# Designing a Minibinder against Acetolactate Synthase: A Worked Example

The target is acetolactate synthase from Gammaproteobacteria, an enzyme of branched-chain amino acid synthesis; the sequence shown may be only one of its domains. The binder is a single chain of 63 residues.

Target sequence: MTNNKHNETPVAHLSLICTSNSILLERLLQIVRYRGFQVLNMSSNDLDNGDTEVNFLVKGQAKLTTLKKSLETLIDVQQCYLTDDKAKLATLLEMGFSSMNNPFIGNSAQQQAVG

Starting binder sequence: SERQRRLAQSASDRLRKALGDLVSGVKDAEEDGDPEAARISKRARDKVLDAAIDVQELQVHLN

Structure prediction before any mutation:
Amino acid sequence: MTNNKHNETPVAHLSLICTSNSILLERLLQIVRYRGFQVLNMSSNDLDNGDTEVNFLVKGQAKLTTLKKSLETLIDVQQCYLTDDKAKLATLLEMGFSSMNNPFIGNSAQQQAVG
Amino acid sequence: SERQRRLAQSASDRLRKALGDLVSGVKDAEEDGDPEAARISKRARDKVLDAAIDVQELQVHLN
Repeated sequence: MTNNKHNETPVAHLSLICTSNSILLERLLQIVRYRGFQVLNMSSNDLDNGDTEVNFLVKGQAKLTTLKKSLETLIDVQQCYLTDDKAKLATLLEMGFSSMNNPFIGNSAQQQAVG
Repeated sequence: SERQRRLAQSASDRLRKALGDLVSGVKDAEEDGDPEAARISKRARDKVLDAAIDVQELQVHLN
């Protein structure tokens, strides 16, 4: 409390599996910004089944759970993964955002050991 | 400026490489059963991560 050090703005990674459409990225970005988050990085990757994986690195003082819920209510959003864990963030950032699939997202048990 | 953008990109690339080395180093220290090396490596990893994120924010500002 004496130095406000622990009021630091949280940083998180969001990964979404989405049904593709022409305004998907614009709509996702609009919601992220509406909820009070700054987008530090964004990328998208087409999946073999025609869906799109979208990845965000975000920073903001608002609640991350509120952002996740807002995104999950969109009909085009099939899955939404969110982490602010530093070990997972380190792995995700070292991979880069260009064309990399998030190894922590999906229906499998592989979310535990990626690296 | 263009020079500032170039320097920020260079810093980002170098921090990402260092981050990868530290992620691997933590894994190795844990496999070797060396808790002091793991502790120090995790601390360094987290500091490099924080710096890499700050450089990412700088790039957003300069763009």

All the structures here were modelled, and whether each mutation helped, hurt or left binding unchanged was judged by computation, not at the bench.

The site on the target combined a helical stretch, from Lys86 to Met95, with strand residues that included Val11, Leu40 and Lys59. Two helices of the binder met it. On helix 1, Arg16 lay against the target's Leu93 and Glu94, Leu19 against Ala90 and Leu93, and Val23 against Ala90. On helix 2, Arg45, Asp46, Leu49 and Asp50 faced the target's helical stretch, while Ile53, Gln56, Glu57 and Val60 faced its strands. Two salt bridges crossed the interface, from the binder's Asp50 to the target's Lys86 and from Glu57 to Lys59.

Each step below tested one or more mutations on the template, meaning the best design so far. The template changed only when a variant was predicted to be better.

## Step 1. Positions 45, 49 and 53

Three mutations on helix 2 were combined: glutamine in place of Arg45, isoleucine in place of Leu49 and glutamine in place of Ile53. Arg45 had rested on the target's Ala87 and Ala90, Leu49 had touched Lys86, Leu89 and Leu93, and Ile53 had covered Val11.

The variant scored far below the template in silico, and the starting design remained the template. The model gave no trustworthy placement for the new side chains. One likely contributor was Gln53, which set a polar amide against the greasy side chain of the target's Val11.

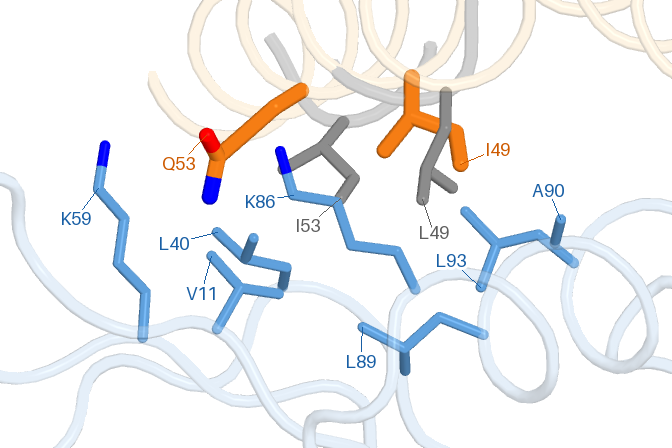
Isoleucine in place of Leu49 and glutamine in place of Ile53, laid onto the earlier design's pose, with the old side chains in gray, the new ones in orange and target residues including Val11, Lys86, Leu89 and Leu93 in blue. Only one of the repeated predictions is pictured each time, with dashes for its possible hydrogen bonds; the text counts only contacts that most of the models share.

## Step 2. Positions 45, 56 and 60

Here phenylalanine replaced Arg45, threonine replaced Gln56 and asparagine replaced Val60. Arg45 had packed on the target's Ala87 and Ala90. Gln56 had used its side chain to hydrogen-bond the backbone of Leu40, and Val60 had lain against the same leucine.

In silico, this triple mutant underperformed the template by a wide margin, so none of its changes was kept. Its interface could not be modelled with confidence. Asn60 probably suited the spot poorly, since it offered a polar group to the target's hydrophobic Leu40.

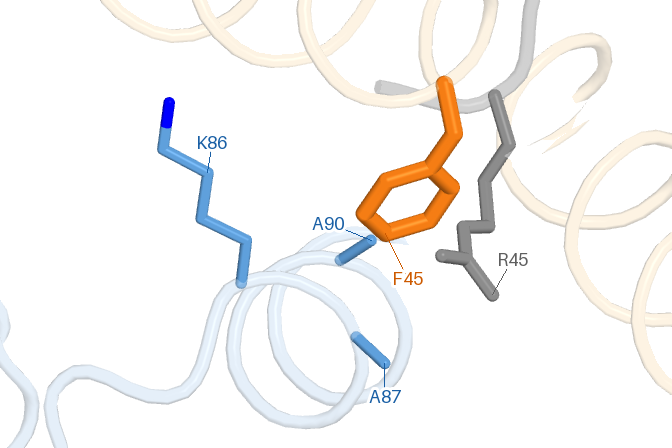
Phenylalanine in place of Arg45, beside the target's Lys86, Ala87 and Ala90.

## Step 3. Positions 56 and 57

Serine in place of Gln56 was paired with aspartate in place of Glu57. Gln56 had made its hydrogen bond to the backbone of the target's Leu40, and Glu57 had packed on Leu40 and Lys59 while forming a salt bridge with that lysine.

The predicted result was again far below the template, which stood unchanged. No reliable set of new contacts emerged. Both replacements were shorter than the residues they displaced, so lost reach is a reasonable inference, even though Asp57 kept the negative charge.

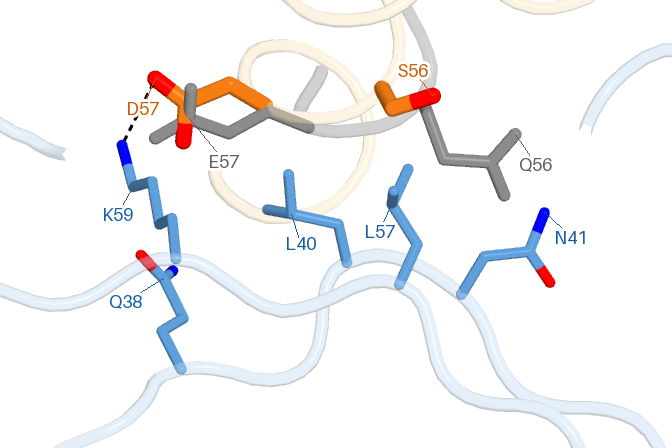
Aspartate in place of Glu57 and serine in place of Gln56, near the target's Leu40, Asn41, Leu57 and Lys59.

## Step 4. Positions 23 and 57

One mutation fell on each helix: asparagine in place of Val23 and alanine in place of Glu57. Val23 had packed on the target's Ala90, and Glu57 had held its salt bridge with Lys59.

This variant scored below the template in silico, plainly though not drastically, and was set aside. Asn23 made only faint contact with the target's Ala90, Thr91 and Glu94, and Ala57 only grazed Leu40 and Lys59. Alanine carries no charge, so the loss of the salt bridge probably contributed.

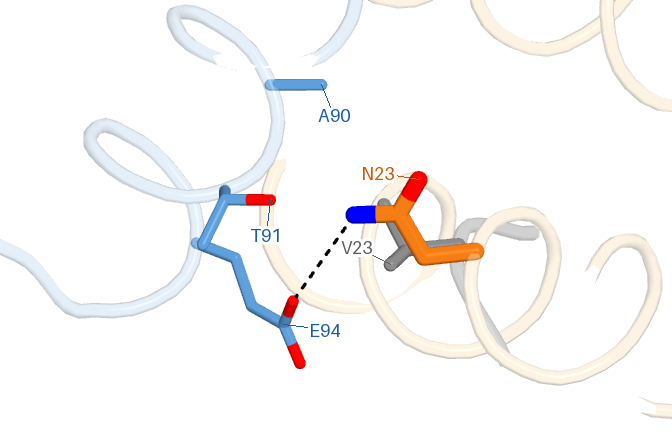
Asparagine in place of Val23, near the target's Ala90, Thr91 and Glu94.

## Step 5. Positions 19, 49 and 57

Glutamate took the place of Leu19, methionine that of Leu49 and lysine that of Glu57. Leu19 had touched the target's Ala90 and Leu93, Leu49 had packed on Lys86, Leu89 and Leu93, and Glu57 had paired with Lys59.

The combination underperformed the template severely in silico, and the starting design was retained. The modelled pose was too uncertain to yield contacts. Lys57 would have brought a positive charge to the target's own Lys59, a likely source of repulsion, but the three effects cannot be separated.

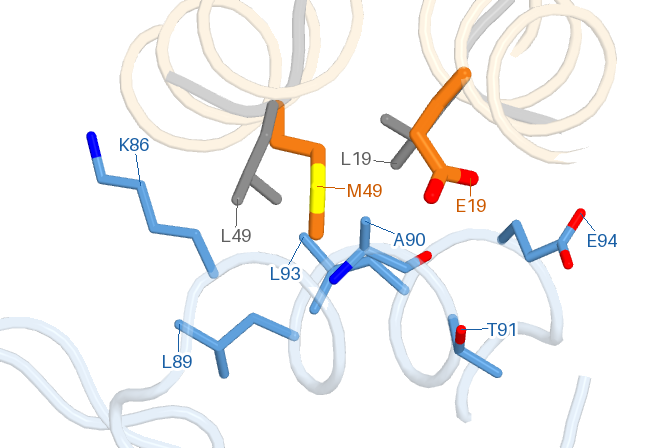
Methionine in place of Leu49 and glutamate in place of Leu19, laid onto the earlier design's pose, with the target's Lys86, Leu89, Ala90, Leu93 and Glu94 among the residues shown.

## Step 6. Positions 16, 45 and 56

The mutations were glutamate in place of Arg16, methionine in place of Arg45 and leucine in place of Gln56. Arg16 had lain against the target's Leu93 and Glu94, Arg45 against Ala87 and Ala90, and Gln56 had bonded to the backbone of Leu40.

In the computed ranking the triple mutant came out below the template, and it was not carried forward. Met45 kept both of the old alanine contacts. Leu56, by contrast, had only weak contact with the target's Leu40, Leu57 and Phe97, and Glu16 still sat against Glu94. Two negative charges side by side offer a plausible reason for the decline.

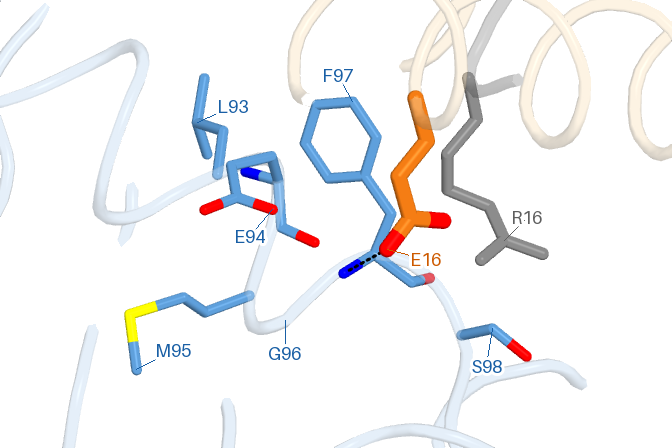
Glutamate in place of Arg16, close to the target's Leu93, Glu94 and neighboring loop residues.

## Step 7. Positions 49, 57 and 60

Methionine in place of Leu49 was tried with valine in place of Glu57 and asparagine in place of Val60. Before the change, Leu49 had packed on the target's Lys86, Leu89 and Leu93, Glu57 had bridged to Lys59, and Val60 had rested on Leu40.

Far weaker binding than the template's was predicted, and the template did not change. Once more the new contacts could not be read from the model. Val57 cannot form a salt bridge with the target's Lys59, which may explain part of the drop.

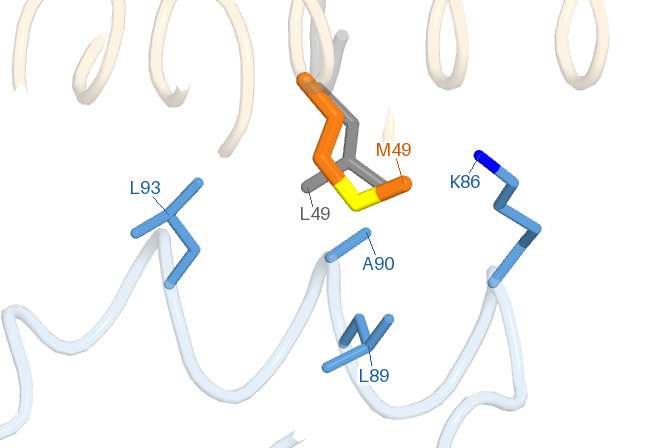
Methionine in place of Leu49, facing the target's Lys86, Leu89, Ala90 and Leu93.

## Step 8. Positions 49, 53 and 59

Valine replaced both Leu49 and Ile53, and glutamate replaced Gln59. Leu49 had packed on the target's Lys86, Leu89 and Leu93, and Ile53 on Val11. Gln59 had no steady contact with the target.

This variant outperformed the template in silico, and Val49, Val53 and Glu59 all entered the new template. Val49 kept the contact with Lys86 and took up Ala90 in place of the two leucines, Val53 stayed on Val11, and Glu59 still met nothing steadily. The unchanged Arg16 gained a side-chain hydrogen bond to the backbone of the target's Glu94. That bond may account for some of the gain; the contacts do not show which mutation mattered.

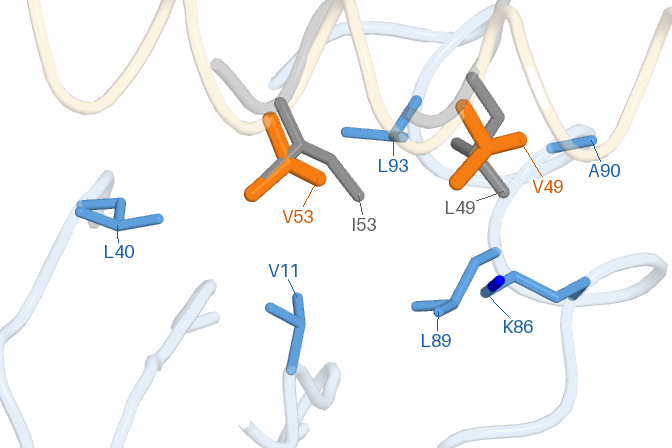
Valine in place of Leu49 and of Ile53, near the target's Val11, Lys86, Leu89, Ala90 and Leu93.

## Step 9. Positions 19, 50 and 53

Isoleucine in place of Leu19, asparagine in place of Asp50 and glutamate in place of Val53 were introduced together. Leu19 had covered the target's Ala90 and Leu93, Asp50 had formed the salt bridge with Lys86, and Val53 had lain on Val11.

The variant fell far below the template in silico, so the design from Step 8 was kept. No dependable pose was obtained. Asn50 is neutral and could not have preserved the salt bridge to the target's Lys86, a probable part of the cost.

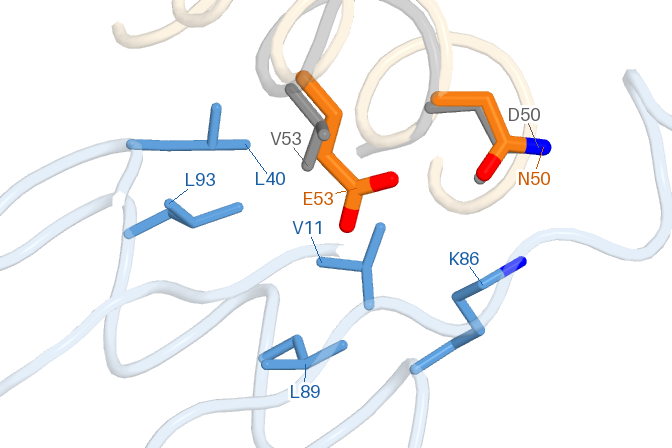
Glutamate in place of Val53 and asparagine in place of Asp50, laid onto the earlier design's pose, with the target's Val11, Lys86, Leu89 and Leu93 among the residues shown.

## Step 10. Positions 20 and 45

Proline was placed at Gly20 and glutamine at Arg45. Gly20 had made only marginal contact with the target's Glu94, and Arg45 had packed on Ala87 and Ala90.

The double mutant scored below the template in silico and was dropped. Pro20 did pack on Glu94, but Gln45 kept only Ala90. Elsewhere Val49 exchanged Lys86 for Leu93, and Arg16 lost both its packing on Glu94 and its hydrogen bond to that residue's backbone. The loss at Arg16 probably outweighed the contact gained by proline, a residue that also tends to disturb helices.

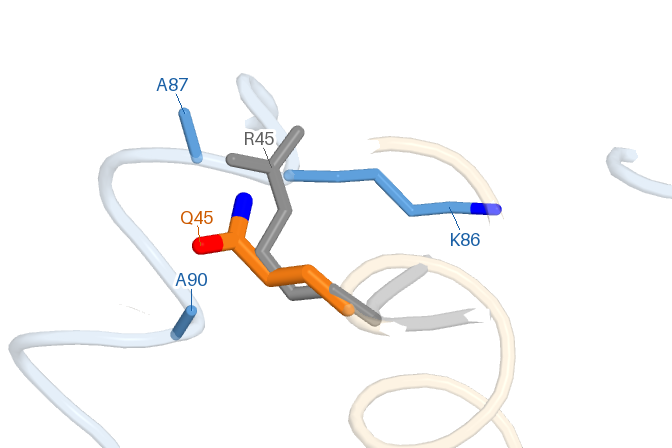
Glutamine in place of Arg45, beside the target's Lys86, Ala87 and Ala90.

## Step 11. Positions 16, 56 and 57

Tyrosine was substituted for both Arg16 and Gln56, and arginine for Glu57. Arg16 had packed on the target's Glu94 and Gly96 and hydrogen-bonded the backbone of Glu94. Gln56 had bonded to Asn41 and to the backbone of Leu40, packing on Leu57 as well, and Glu57 had paired with Lys59.

In silico the variant underperformed the template heavily, leaving the template as it was. The new side chains had no confidently modelled positions. Arg57 would have placed like charge near the target's Lys59, a likely penalty, while the effect of either tyrosine stayed hidden.

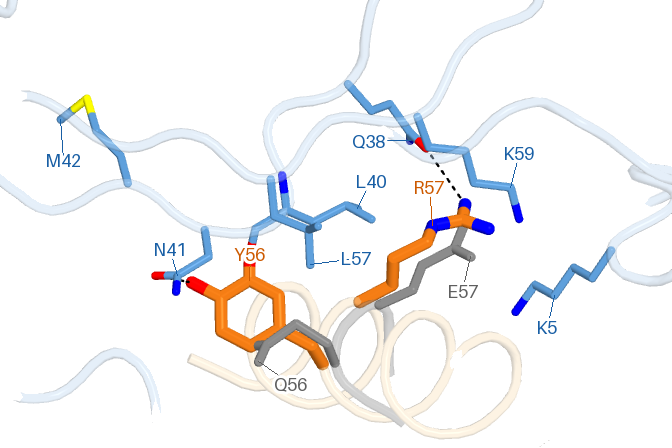
Tyrosine in place of Gln56 and arginine in place of Glu57, near the target's Leu40, Asn41, Leu57 and Lys59.

## Step 12. Positions 19, 50 and 57

Valine stood in for Leu19, threonine for Asp50 and, once more, arginine for Glu57. The template residues had covered the target's Ala90 and Leu93 (Leu19), bridged to Lys86 (Asp50) and bridged to Lys59 (Glu57).

Predicted binding dropped far below the template's, and the mutations were discarded. The model again failed to settle on an interface. Neither Thr50 nor Arg57 could maintain the salt bridge of the residue it replaced, which is the simplest inference.

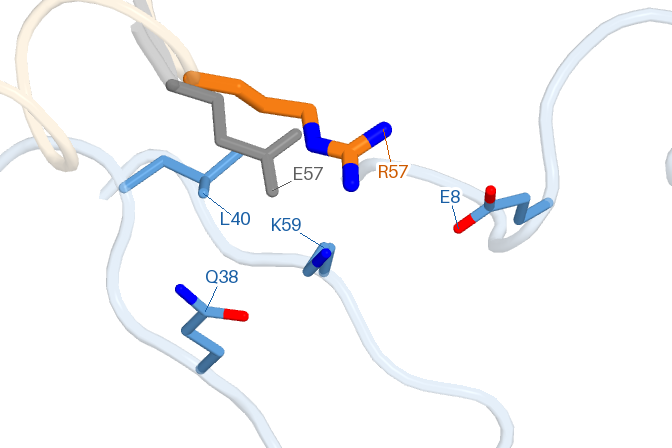
Arginine in place of Glu57, near the target's Leu40 and Lys59.

## Step 13. Positions 52 and 56

Leucine in place of Ala52 accompanied tyrosine in place of Gln56. Ala52 had no steady contact with the target. Gln56 had hydrogen bonds to Asn41 and to the backbone of Leu40, with packing on Leu40, Asn41 and Leu57.

The pair scored above the template in silico, and Leu52 and Tyr56 joined the template. Leu52 now packed on the target's Leu93, and Tyr56 on Leu57, although the hydrogen bonds of Gln56 were gone. Leu19 also reached Glu94. Added hydrophobic contact is the likely reason, with the two mutations sharing the credit.

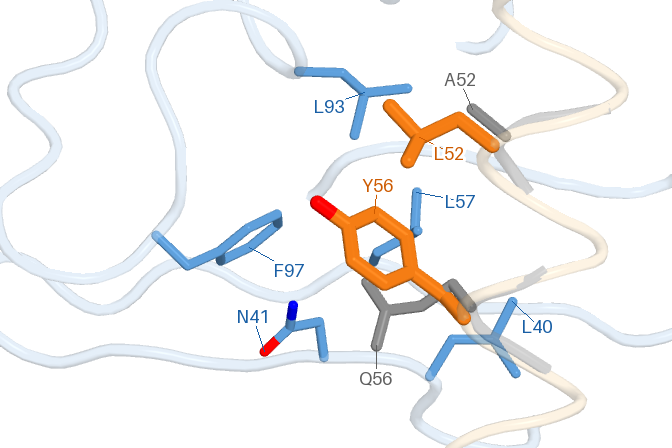
Tyrosine in place of Gln56 and leucine in place of Ala52, near the target's Asn41, Leu57, Leu93 and Phe97.

## Step 14. Positions 12, 20 and 23

Three mutations were made on helix 1: arginine in place of Ser12, histidine in place of Gly20 and isoleucine in place of Val23. Ser12 had no steady contact with the target, Gly20 had slight contact with Glu94, and Val23 had packed on Ala90.

This variant outperformed the template in silico; Arg12, His20 and Ile23 were therefore carried forward. His20 packed on the target's Glu94 and hydrogen-bonded to it, Ile23 touched both Ala90 and Glu94, and Arg12 still had no steady partner. Arg16 exchanged its packing on Glu94 and Gly96 for further hydrogen bonds, now reaching the backbones of Leu93, Glu94 and Met95. Tyr56 gained contact with Asn41, while Val49 lost Lys86. The new polar bonds plausibly drove the improvement.

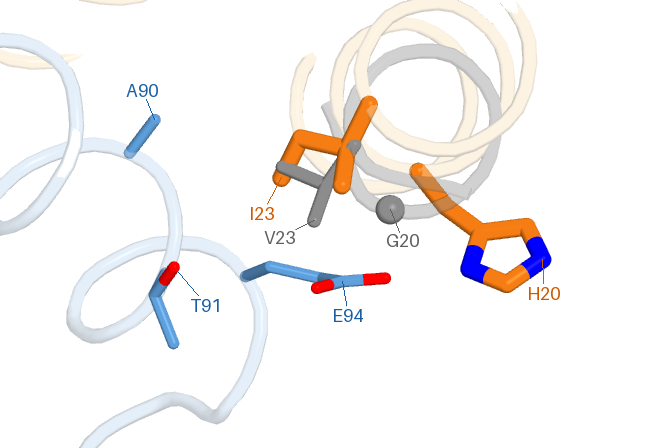
Isoleucine in place of Val23 and histidine in place of Gly20, near the target's Ala90, Thr91 and Glu94.

## Step 15. Positions 45, 46 and 57

Glutamate replaced Arg45 and Asp46, and proline replaced Glu57. Arg45 had packed on the target's Ala87 and Ala90, Asp46 on Lys86, and Glu57 had paired with Lys59.

The triple mutant landed far below the template in silico, and the design from Step 14 stayed in place. Its contacts could not be modelled reliably. Proline within helix 2 probably disturbed the helix, besides removing the charge that met the target's Lys59.

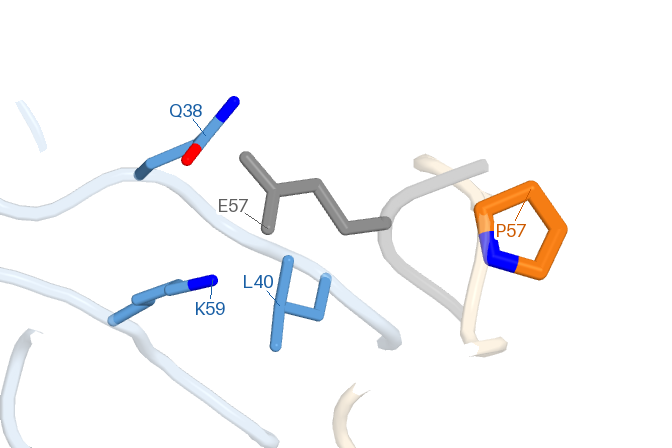
Proline in place of Glu57, near the target's Gln38, Leu40 and Lys59.

## Step 16. Positions 16, 49 and 50

Methionine in place of Arg16, leucine in place of Val49 and glutamine in place of Asp50 were combined. Arg16 had hydrogen-bonded the backbones of the target's Leu93, Glu94 and Met95, Val49 had packed on Ala90, and Asp50 had bridged to Lys86.

A score far below the template's was computed, and the template was left alone. Leu49 recovered contact with Lys86, Leu89 and Leu93, yet Met16 packed only on Leu93, and Gln50 turned to Thr9 of the target. Leu19 lost Leu93 and Glu94. The missing backbone bonds and salt bridge probably cost more than the extra packing returned.

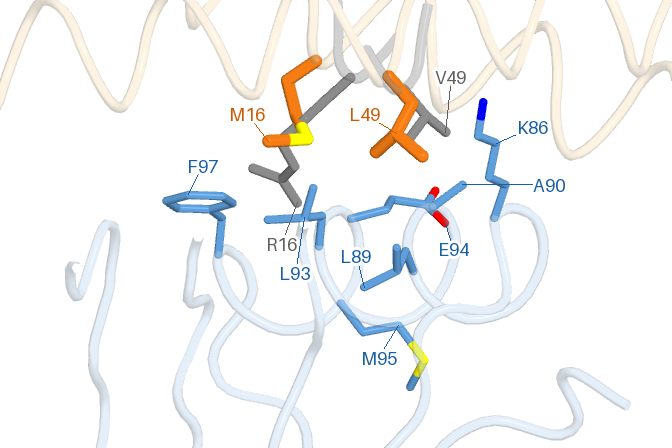
Leucine in place of Val49 and methionine in place of Arg16, near the target's Lys86, Leu89, Leu93, Glu94 and Met95.

## Step 17. Positions 16, 23 and 56

Alanine replaced Arg16, tyrosine replaced Ile23 and phenylalanine replaced Tyr56. Arg16 had held the three backbone hydrogen bonds, Ile23 had packed on the target's Ala90 and Glu94, and Tyr56 on Asn41, Leu57, Leu93 and Phe97.

The model placed this variant far below the template, and none of it was adopted. Phe56 kept most of its neighbors and added Leu40, but lost Leu93. Ala16 touched only Phe97, and Tyr23 exchanged Ala90 for Thr91. Leu19 also lost Ala90, and Leu52 moved from Leu93 to Phe97. Alanine's inability to make the side-chain hydrogen bonds of Arg16 is a likely reason.

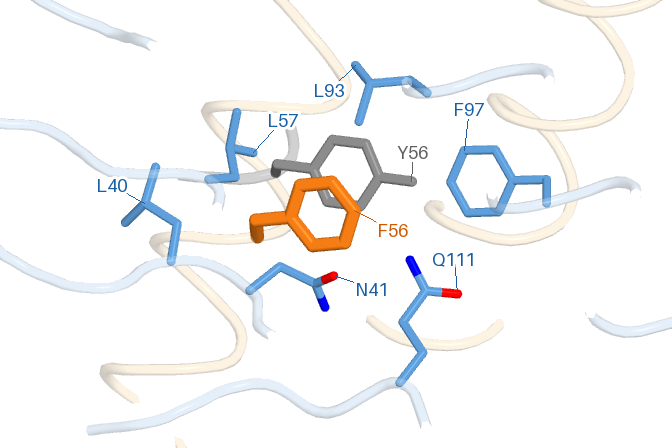
Phenylalanine in place of Tyr56, near the target's Leu40, Asn41, Leu57, Leu93 and Phe97.

## Step 18. Positions 16, 46 and 49

Glutamine in place of Arg16, leucine in place of Asp46 and isoleucine in place of Val49 were tested together. Arg16 had bonded to the backbones of the target's Leu93, Glu94 and Met95, Asp46 had packed on Lys86, and Val49 on Ala90.

In silico the variant underperformed the template by a large margin and was rejected. Gln16 retained only the bond to the backbone of Leu93. Leu46 still packed on Lys86, and Ile49 touched both Lys86 and Ala90, but the unchanged Asp50 lost its salt bridge with that lysine. Fewer polar and charged interactions offer the likeliest explanation.

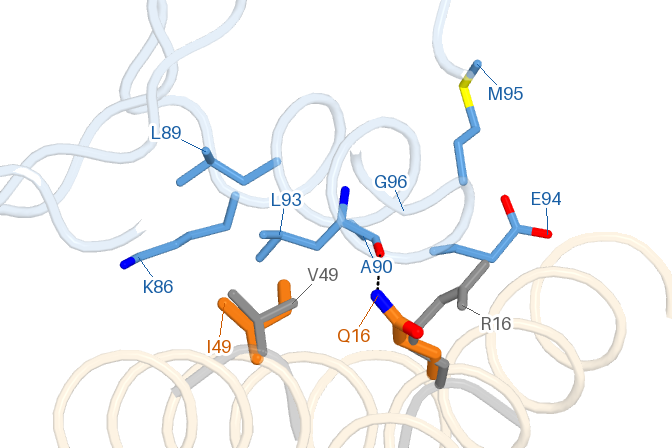
Glutamine in place of Arg16 and isoleucine in place of Val49, near the target's Lys86, Ala90, Leu93, Glu94 and Met95.

## The final design

The best design overall was the one formed in Step 14. It scored far above the starting design in silico, with a confidently modelled interface, and carried Arg12, His20, Ile23, Val49, Leu52, Val53, Tyr56 and Glu59.

Final binder sequence: SERQRRLAQSARDRLRKALHDLISGVKDAEEDGDPEAARISKRARDKVVDALVDVYELEVHLN

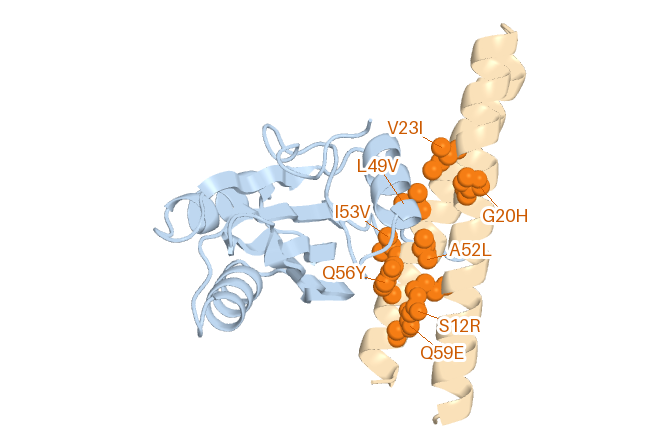
The whole final complex, with the target in pale blue, the binder in pale orange and the side chains that differ from the start as orange spheres.

## What this target wants from a binder

On helix 1, the predictions favor arginine at position 16, where its side chain can hydrogen-bond the target's backbone from Leu93 to Met95. Glutamate, tyrosine, methionine, alanine and glutamine all appeared in weaker variants, though always with other mutations. Leucine is favored at 19, against Ala90 and Leu93; glutamate, isoleucine and valine there accompanied large losses. Histidine at 20 and isoleucine at 23 suit the surface around Ala90 and Glu94, while proline at 20, and asparagine or tyrosine at 23, came with poorer scores.

On helix 2, acidic residues matter opposite the target's lysines. The predictions favor aspartate at 46 and 50, near Lys86, and glutamate at 57, paired with Lys59. No replacement at these positions appeared in an improved variant, including the shorter aspartate at 57. Arginine at 45 is also best kept on present evidence, although methionine preserved its contacts.

The hydrophobic positions call for fit as well as greasiness. Valine at 49 belonged to an improved design, whereas isoleucine, methionine and a return to leucine did not. Valine at 53 suits Val11, where glutamine and glutamate fared badly, and valine at 60 is preferable to asparagine beside Leu40. Leucine at 52 and tyrosine at 56 improved the prediction together, so their separate value is unknown; tyrosine at 56 also appeared in one poor combination. Arg12 and Glu59 made no steady contact, and nothing here shows that they help.

The broad advice the predictions favor is to keep the arginine at 16 and the acids facing Lys86 and Lys59, to fill the hydrophobic patches with side chains of suitable size, and to avoid positive charge near Lys59 or polar groups against Val11 and Leu40. Because nearly every lesson comes from combined mutations, single changes would be the natural way to test them.